The target is a bacterial ChrB C-terminal domain-containing protein.

Target sequence: MKWITWSGVGVDRIACAWLIRRMVDRDAEFIFIPRGSDWKQLDGIAFDIPGANLSHRRGRCTFCTVLKEYSISDRTMDQICAIVDAADSVNDLLPPPEAAGIDVICRGLIKVLKHDVKALEVGAILFEALYVQLAEEFQ

Starting nanobody, numbered sequentially along its chain: QLQLVESGGGLVQAGGSLRLSCTASGSDQDMGWFRQGPGKEREFVAVIQWVTGKTYYVDSVKGRFTISRDNAKNTLYLQMNSLKSEDTAVYYCAAWRLEDGRLKLYWGKGTRVTVSS

Co-folded model of the target and the binder:
Amino acid sequence: MKWITWSGVGVDRIACAWLIRRMVDRDAEFIFIPRGSDWKQLDGIAFDIPGANLSHRRGRCTFCTVLKEYSISDRTMDQICAIVDAADSVNDLLPPPEAAGIDVICRGLIKVLKHDVKALEVGAILFEALYVQLAEEFQ
Amino acid sequence: QLQLVESGGGLVQAGGSLRLSCTASGSDQDMGWFRQGPGKEREFVAVIQWVTGKTYYVDSVKGRFTISRDNAKNTLYLQMNSLKSEDTAVYYCAAWRLEDGRLKLYWGKGTRVTVSS
């Protein structure tokens, strides 16, 4: 399936791409278009684009919306939702301790790699490592 | 600074073919074609991803248009076959890449395509 989002990926879109390929569509093909493009004319599922079903909802990031829309029930994914939500937006109070670190690393990834596709590839390893570590801590 | 120079626009009869070219002053960027018809907003036509070489098309041109890139010449092409009157527009070459973690978008000046009945 084709999945469409803005070029210039950050923490939320990187996390979404990892989640989608991991739990929703193992054969996901990501399409990156510049902001303001008419994405509705493309054949695929849009995410983290204003007006898309898979977007920010009621102050929560797109990653959290994907978990809800695909009925993913996983305590570790719920914890990652909180981390990504805090990293993607200004959090007023007590963000998870991982949020600032993940935000900084994701900003650095896109600068070093210079390409959305490469940022997603490296970011998938980052989020898989985060998942494995956090899942172990539940035990 | 990325410079984009388009060529190949013109007048063509319905059912005919036309090939657009866009020469870029650099490499290492995603590229695409957009168009703006009379009284319409600029719309996406096709994109080619730099890293994968994969191409994507708006449904209205799928099967009729082919985007391609010659990396040695830093030139983007749009082969337009089976042209229809609704394809009449100014066609814009676009390129984008991440510079210091920010998306930088570059546009050509556009080339006019007119499809006569």

All structures and binding effects described here are computed, and none has been measured.

The first design makes the edit Q49Y, replacing a glutamine that hydrogen-bonds to the backbone of target F30. It scores far below the starting sequence, which remains the parent, the best design so far. The variant has no reliable bound model, but a rigid aromatic ring probably cannot fit where the slender amide meets the target strand.

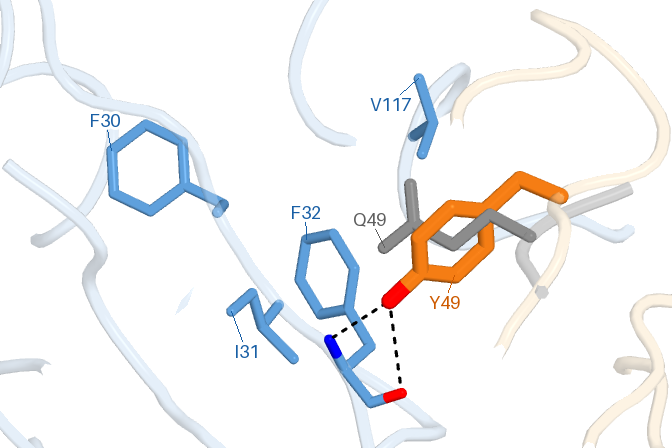
Q49Y beside target F30, I31, F32 and V117, with the old side chain gray, the new one orange and target residues blue. Dashes in these pictures mark polar contacts in a single prediction; the discussion ignores those that don't recur across predictions.

Y56R changes a tyrosine that lies against target K2, E29 and I31 and hydrogen-bonds to E29. The edit is expected to hurt and is dropped. Arginine might seem a natural partner for E29, yet its placement is uncertain. It may cover I31 poorly while bringing positive charge close to K2.

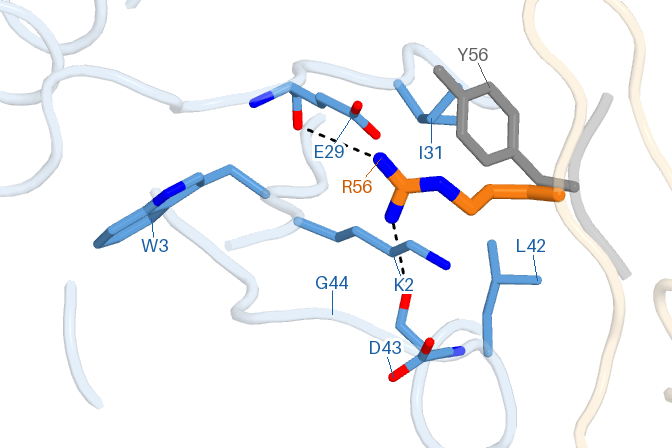
Y56R with target K2, E29, I31, L42 and D43.

V51Y alters a valine nestled among target H115, V117 and K118. This design is inferior by the score, so the valine stays. No dependable pose emerges, and the likeliest explanation is that a site suited to a small branched side chain lacks room for tyrosine.

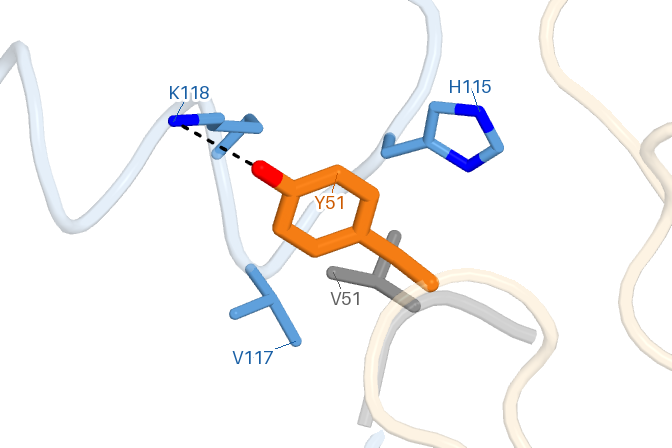
V51Y with target H115, V117 and K118.

Y56K returns to the tyrosine that touches target K2, E29 and I31. It scores far below the parent and is discarded. Again the complex cannot be modelled with confidence, but the lysine and arginine results together suggest that this position disfavors a long, positively charged side chain.

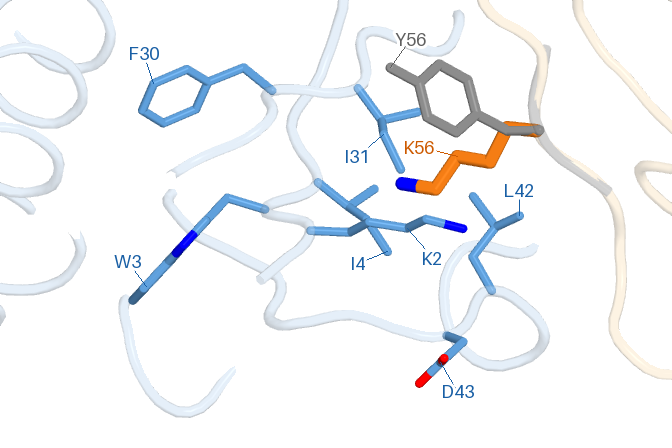
Y56K laid onto the parent's pose, near target K2, I4, I31 and L42.

V47M+T52D changes a valine with no consistent target contact and a threonine that rests on target V117. The design is superior by the score and becomes the parent. Binder M47 reaches target I31, F32 and I33, while D52 still touches V117. Binder Q49 gains a hydrogen bond to the backbone of target F32, and binder D28 loses one to target H115. The longer methionine plausibly fills a hydrophobic gap, although this comparison alone cannot separate the two edits.

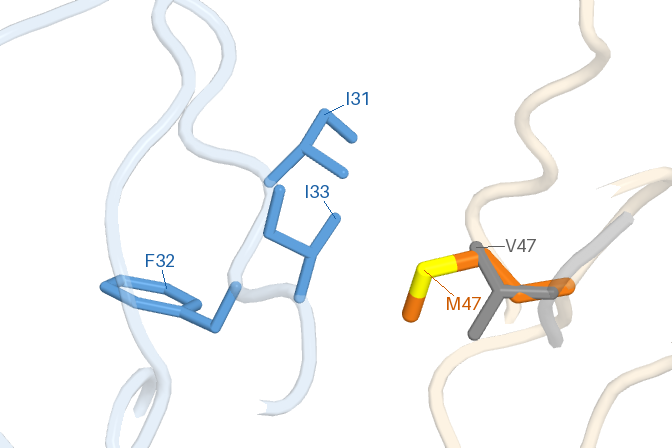
V47M with target I31, F32 and I33.

D52T restores threonine where the aspartate contacts target V117. It scores above the parent and is carried forward. The V117 contact persists, while binder Y56 leaves target I4 and D43 to touch and hydrogen-bond with E29. The contacts at position 52 do not explain the gain. The new parent differs from the start only by V47M, however, so methionine is predicted to help on its own.

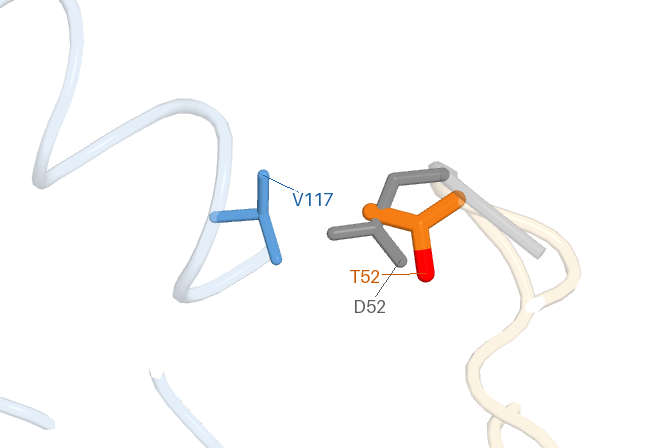
D52T beside target V117.

Y56I replaces the tyrosine lying across target K2, E29 and I31, including the hydroxyl that bonds to E29. The edit is expected to help and joins the parent. Isoleucine keeps K2 and I31, gives up E29, and adds target I4, L42 and D43. Binder M47 and Q49 also settle against I31, and the backbone of binder F44 bonds to target D38. A compact nonpolar side chain seems to suit the patch formed by I4, I31 and L42 better than tyrosine or either basic residue does.

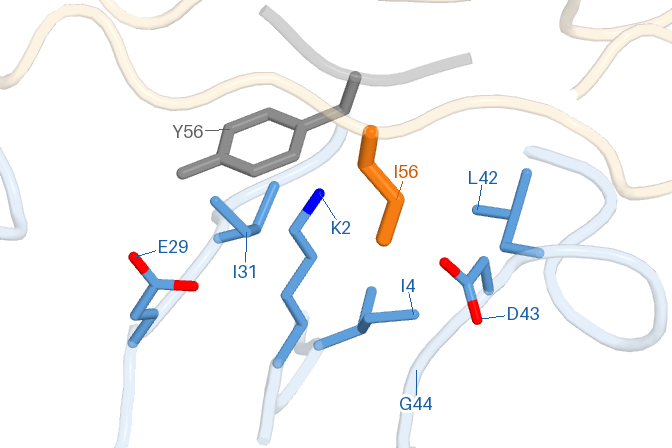
Y56I with target K2, I4, E29, I31, L42 and D43.

L98I moves the branch point of a leucine that touches target I110, K114 and H115. The design scores level with the parent, which is retained. Isoleucine keeps I110 and K114 but loses H115, suggesting that the exact shape here matters little.

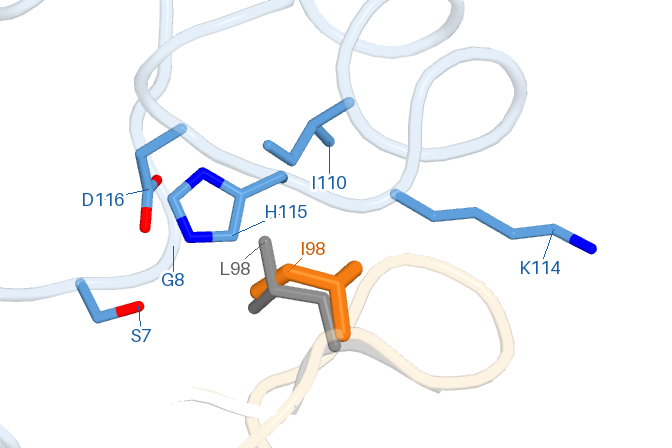
L98I with target G8, I110, K114 and H115.

L105Y changes a leucine resting on target P34. The score hardly moves, and leucine stays. Tyrosine preserves the proline contact and hydrogen-bonds to the backbone of target R35, while binder D28 replaces D30 as a partner for target H115. The added bond may only repay the cost of taking its polar groups out of water.

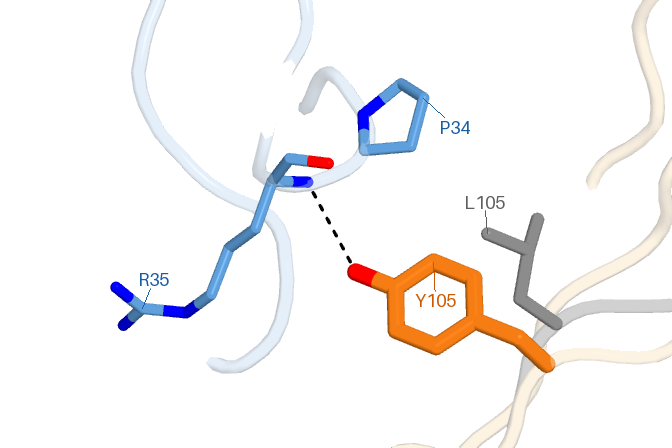
L105Y with target P34 and R35.

M47V shortens the methionine that lies against target I31. This design is far inferior by the score, so methionine is kept. Valine only grazes target F32. This single reversal supports the inference that position 47 needs enough length to reach the hydrophobic strand, and that nonpolar character alone is insufficient.

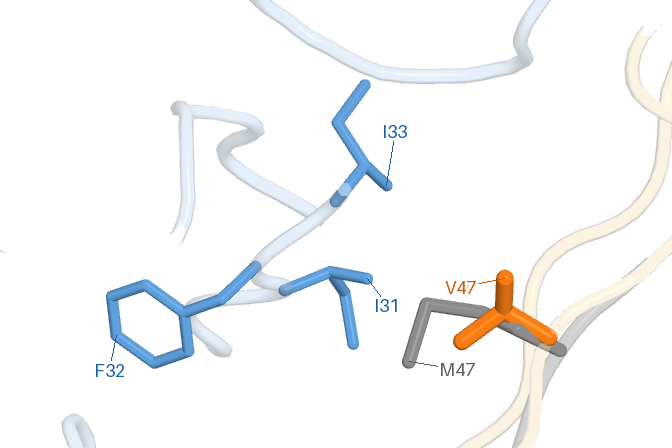
M47V with target I31, F32 and I33.

L98Y puts an aromatic ring in place of the leucine contacting target I110, K114 and H115. The edit is expected to make little difference and is not adopted. Tyrosine keeps those contacts, extends to target G8 and D116, and hydrogen-bonds to D116 and the backbones of G8 and V9. Meanwhile, binder L103 loses target P34. That loss and the cost of burying polar groups may cancel the gains.

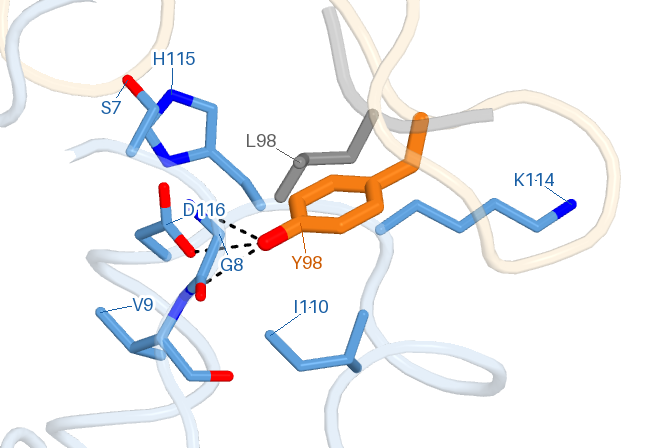
L98Y with target G8, V9, I110, K114, H115 and D116.

Q49R replaces a glutamine that now touches target I31 and hydrogen-bonds to the backbones of F30 and F32. It scores far below the parent and is rejected. There is no trustworthy pose to inspect. Glutamine can both donate and accept hydrogen bonds, whereas the longer arginine side chain only donates, so it probably cannot match this strand edge.

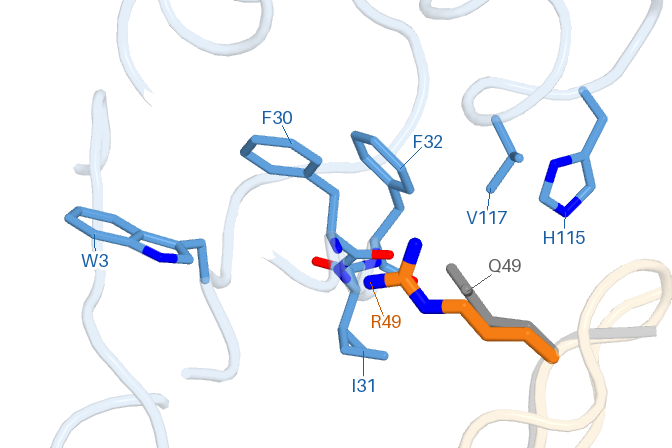
Q49R laid onto the parent's pose, near target F30, I31, F32 and V117.

T52D revisits the threonine on target V117, now with isoleucine at binder position 56. The design scores above the parent and replaces it. Aspartate keeps the V117 contact, and binder M47 gains target F32 and I33. Binder E43 no longer sits near the like-charged target D38, although binder D30 loses target H115. Threonine is preferred in the earlier Y56 background, so the effect appears to depend on context, perhaps through small shifts in how the whole binder sits.

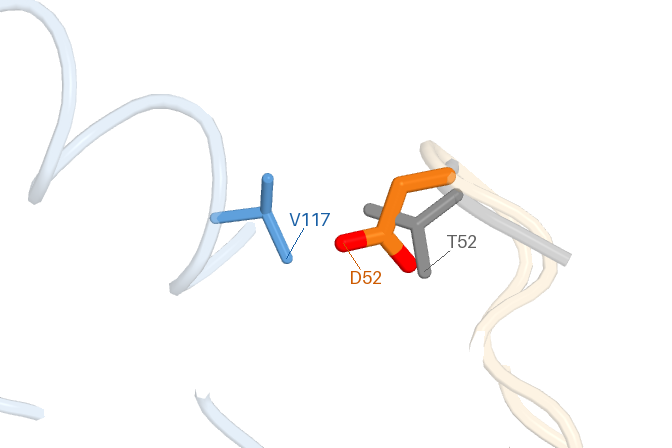
T52D beside target V117.

In this new parent, Q49R again changes the glutamine that contacts target I31 and bonds to the F30 and F32 backbones. The edit is expected to hurt greatly, and glutamine remains. Arginine keeps the F30 bond but loses F32 and I31, leaning instead on target V117. Binder V51, D52 and I56 lose their contacts with target K118, V117 and K2, respectively. The larger residue seems to disturb its neighbors as well as the backbone pairing.

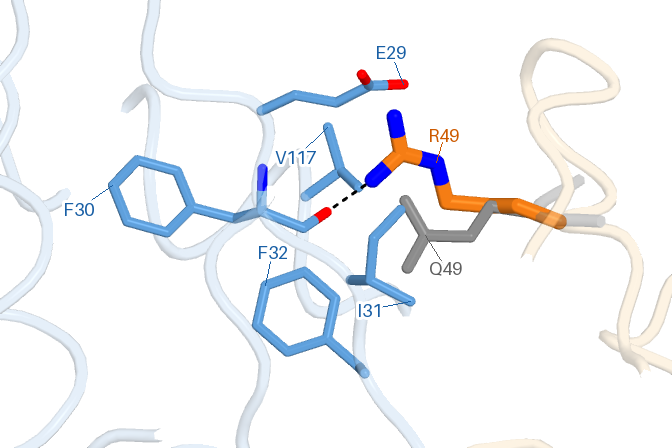
Q49R with target F30, I31, F32 and V117.

D100E lengthens an aspartate that only brushes target K111. The design scores about the same as the parent and is set aside. Glutamate makes equally marginal contact, so this position probably lies too far toward the rim for the extra reach to matter.

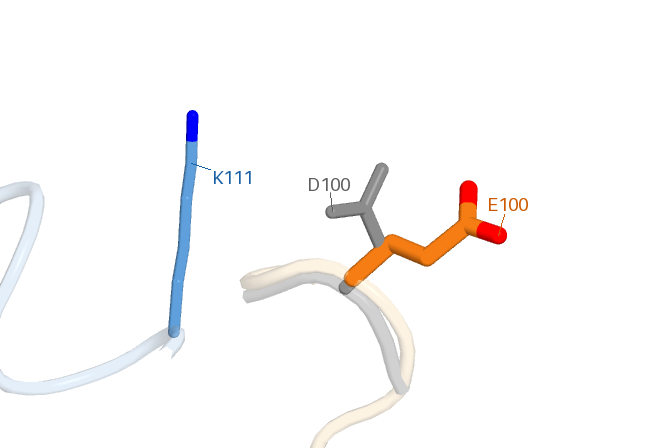
D100E beside target K111.

T55Q changes a residue whose backbone hydrogen-bonds to target K2. It is neither superior nor inferior by the score, and the parent stands. The bond survives, although binder M47 loses target F32. A contact made through the main chain presumably depends little on the side chain attached.

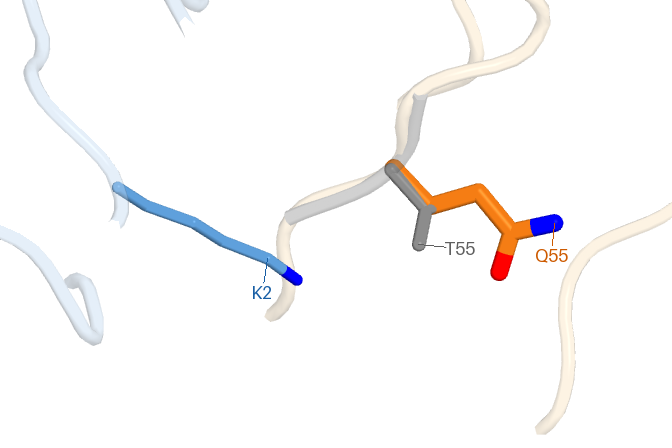
T55Q beside target K2.

L98Y is next made in the D52 background, where the leucine touches target G8, I110, K114 and H115. The design scores on a par with the parent, so leucine is retained. Tyrosine again hydrogen-bonds to target D116 and the G8 and V9 backbones, but it gives up H115, and binder L103 trades target P34 for S7. A richer hydrogen-bond network need not improve predicted binding.

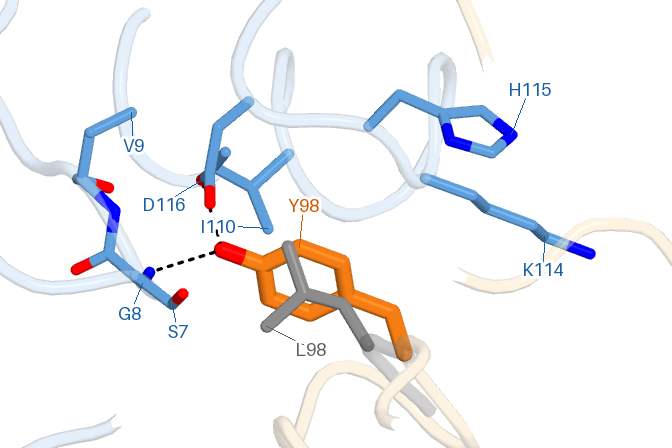
L98Y with target S7, G8, V9, I110, K114 and D116.

The best design overall carries V47M+T52D+Y56I. It scores far above the start, and its interface is predicted with confidence.

Final sequence: QLQLVESGGGLVQAGGSLRLSCTASGSDQDMGWFRQGPGKEREFVAMIQWVDGKTIYVDSVKGRFTISRDNAKNTLYLQMNSLKSEDTAVYYCAAWRLEDGRLKLYWGKGTRVTVSS

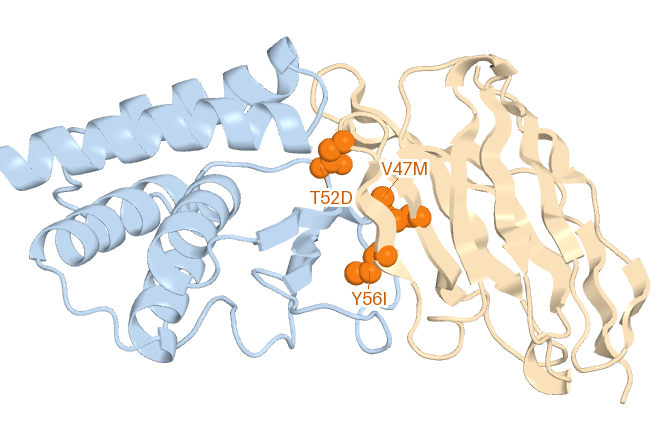
The final complex, with the target pale blue, the binder pale orange and the side chains that differ from the start as orange spheres.

The predictions favor a binder that closely complements the target strand from F30 to I33. Binder position 47 calls for a long nonpolar side chain such as methionine. Position 49 calls for glutamine, whose amide pairs with the target backbone, and position 56 for a compact hydrophobic residue such as isoleucine against target I4, I31 and L42. Beside this core, a small valine at binder position 51 suits target H115, V117 and K118, and aspartate at 52 is favored once I56 is present.

The choices to avoid in the binder are valine at 47, tyrosine or arginine at 49, tyrosine at 51, and positive charge at 56. Positions 55, 98, 100 and 105 tolerate the edits tried but gain nothing evident from them, even when hydrogen bonds are added. On this target, the predictions reward hydrophobic fit around the strand and intact bonding to its backbone more than extra polar contacts in the surrounding loops.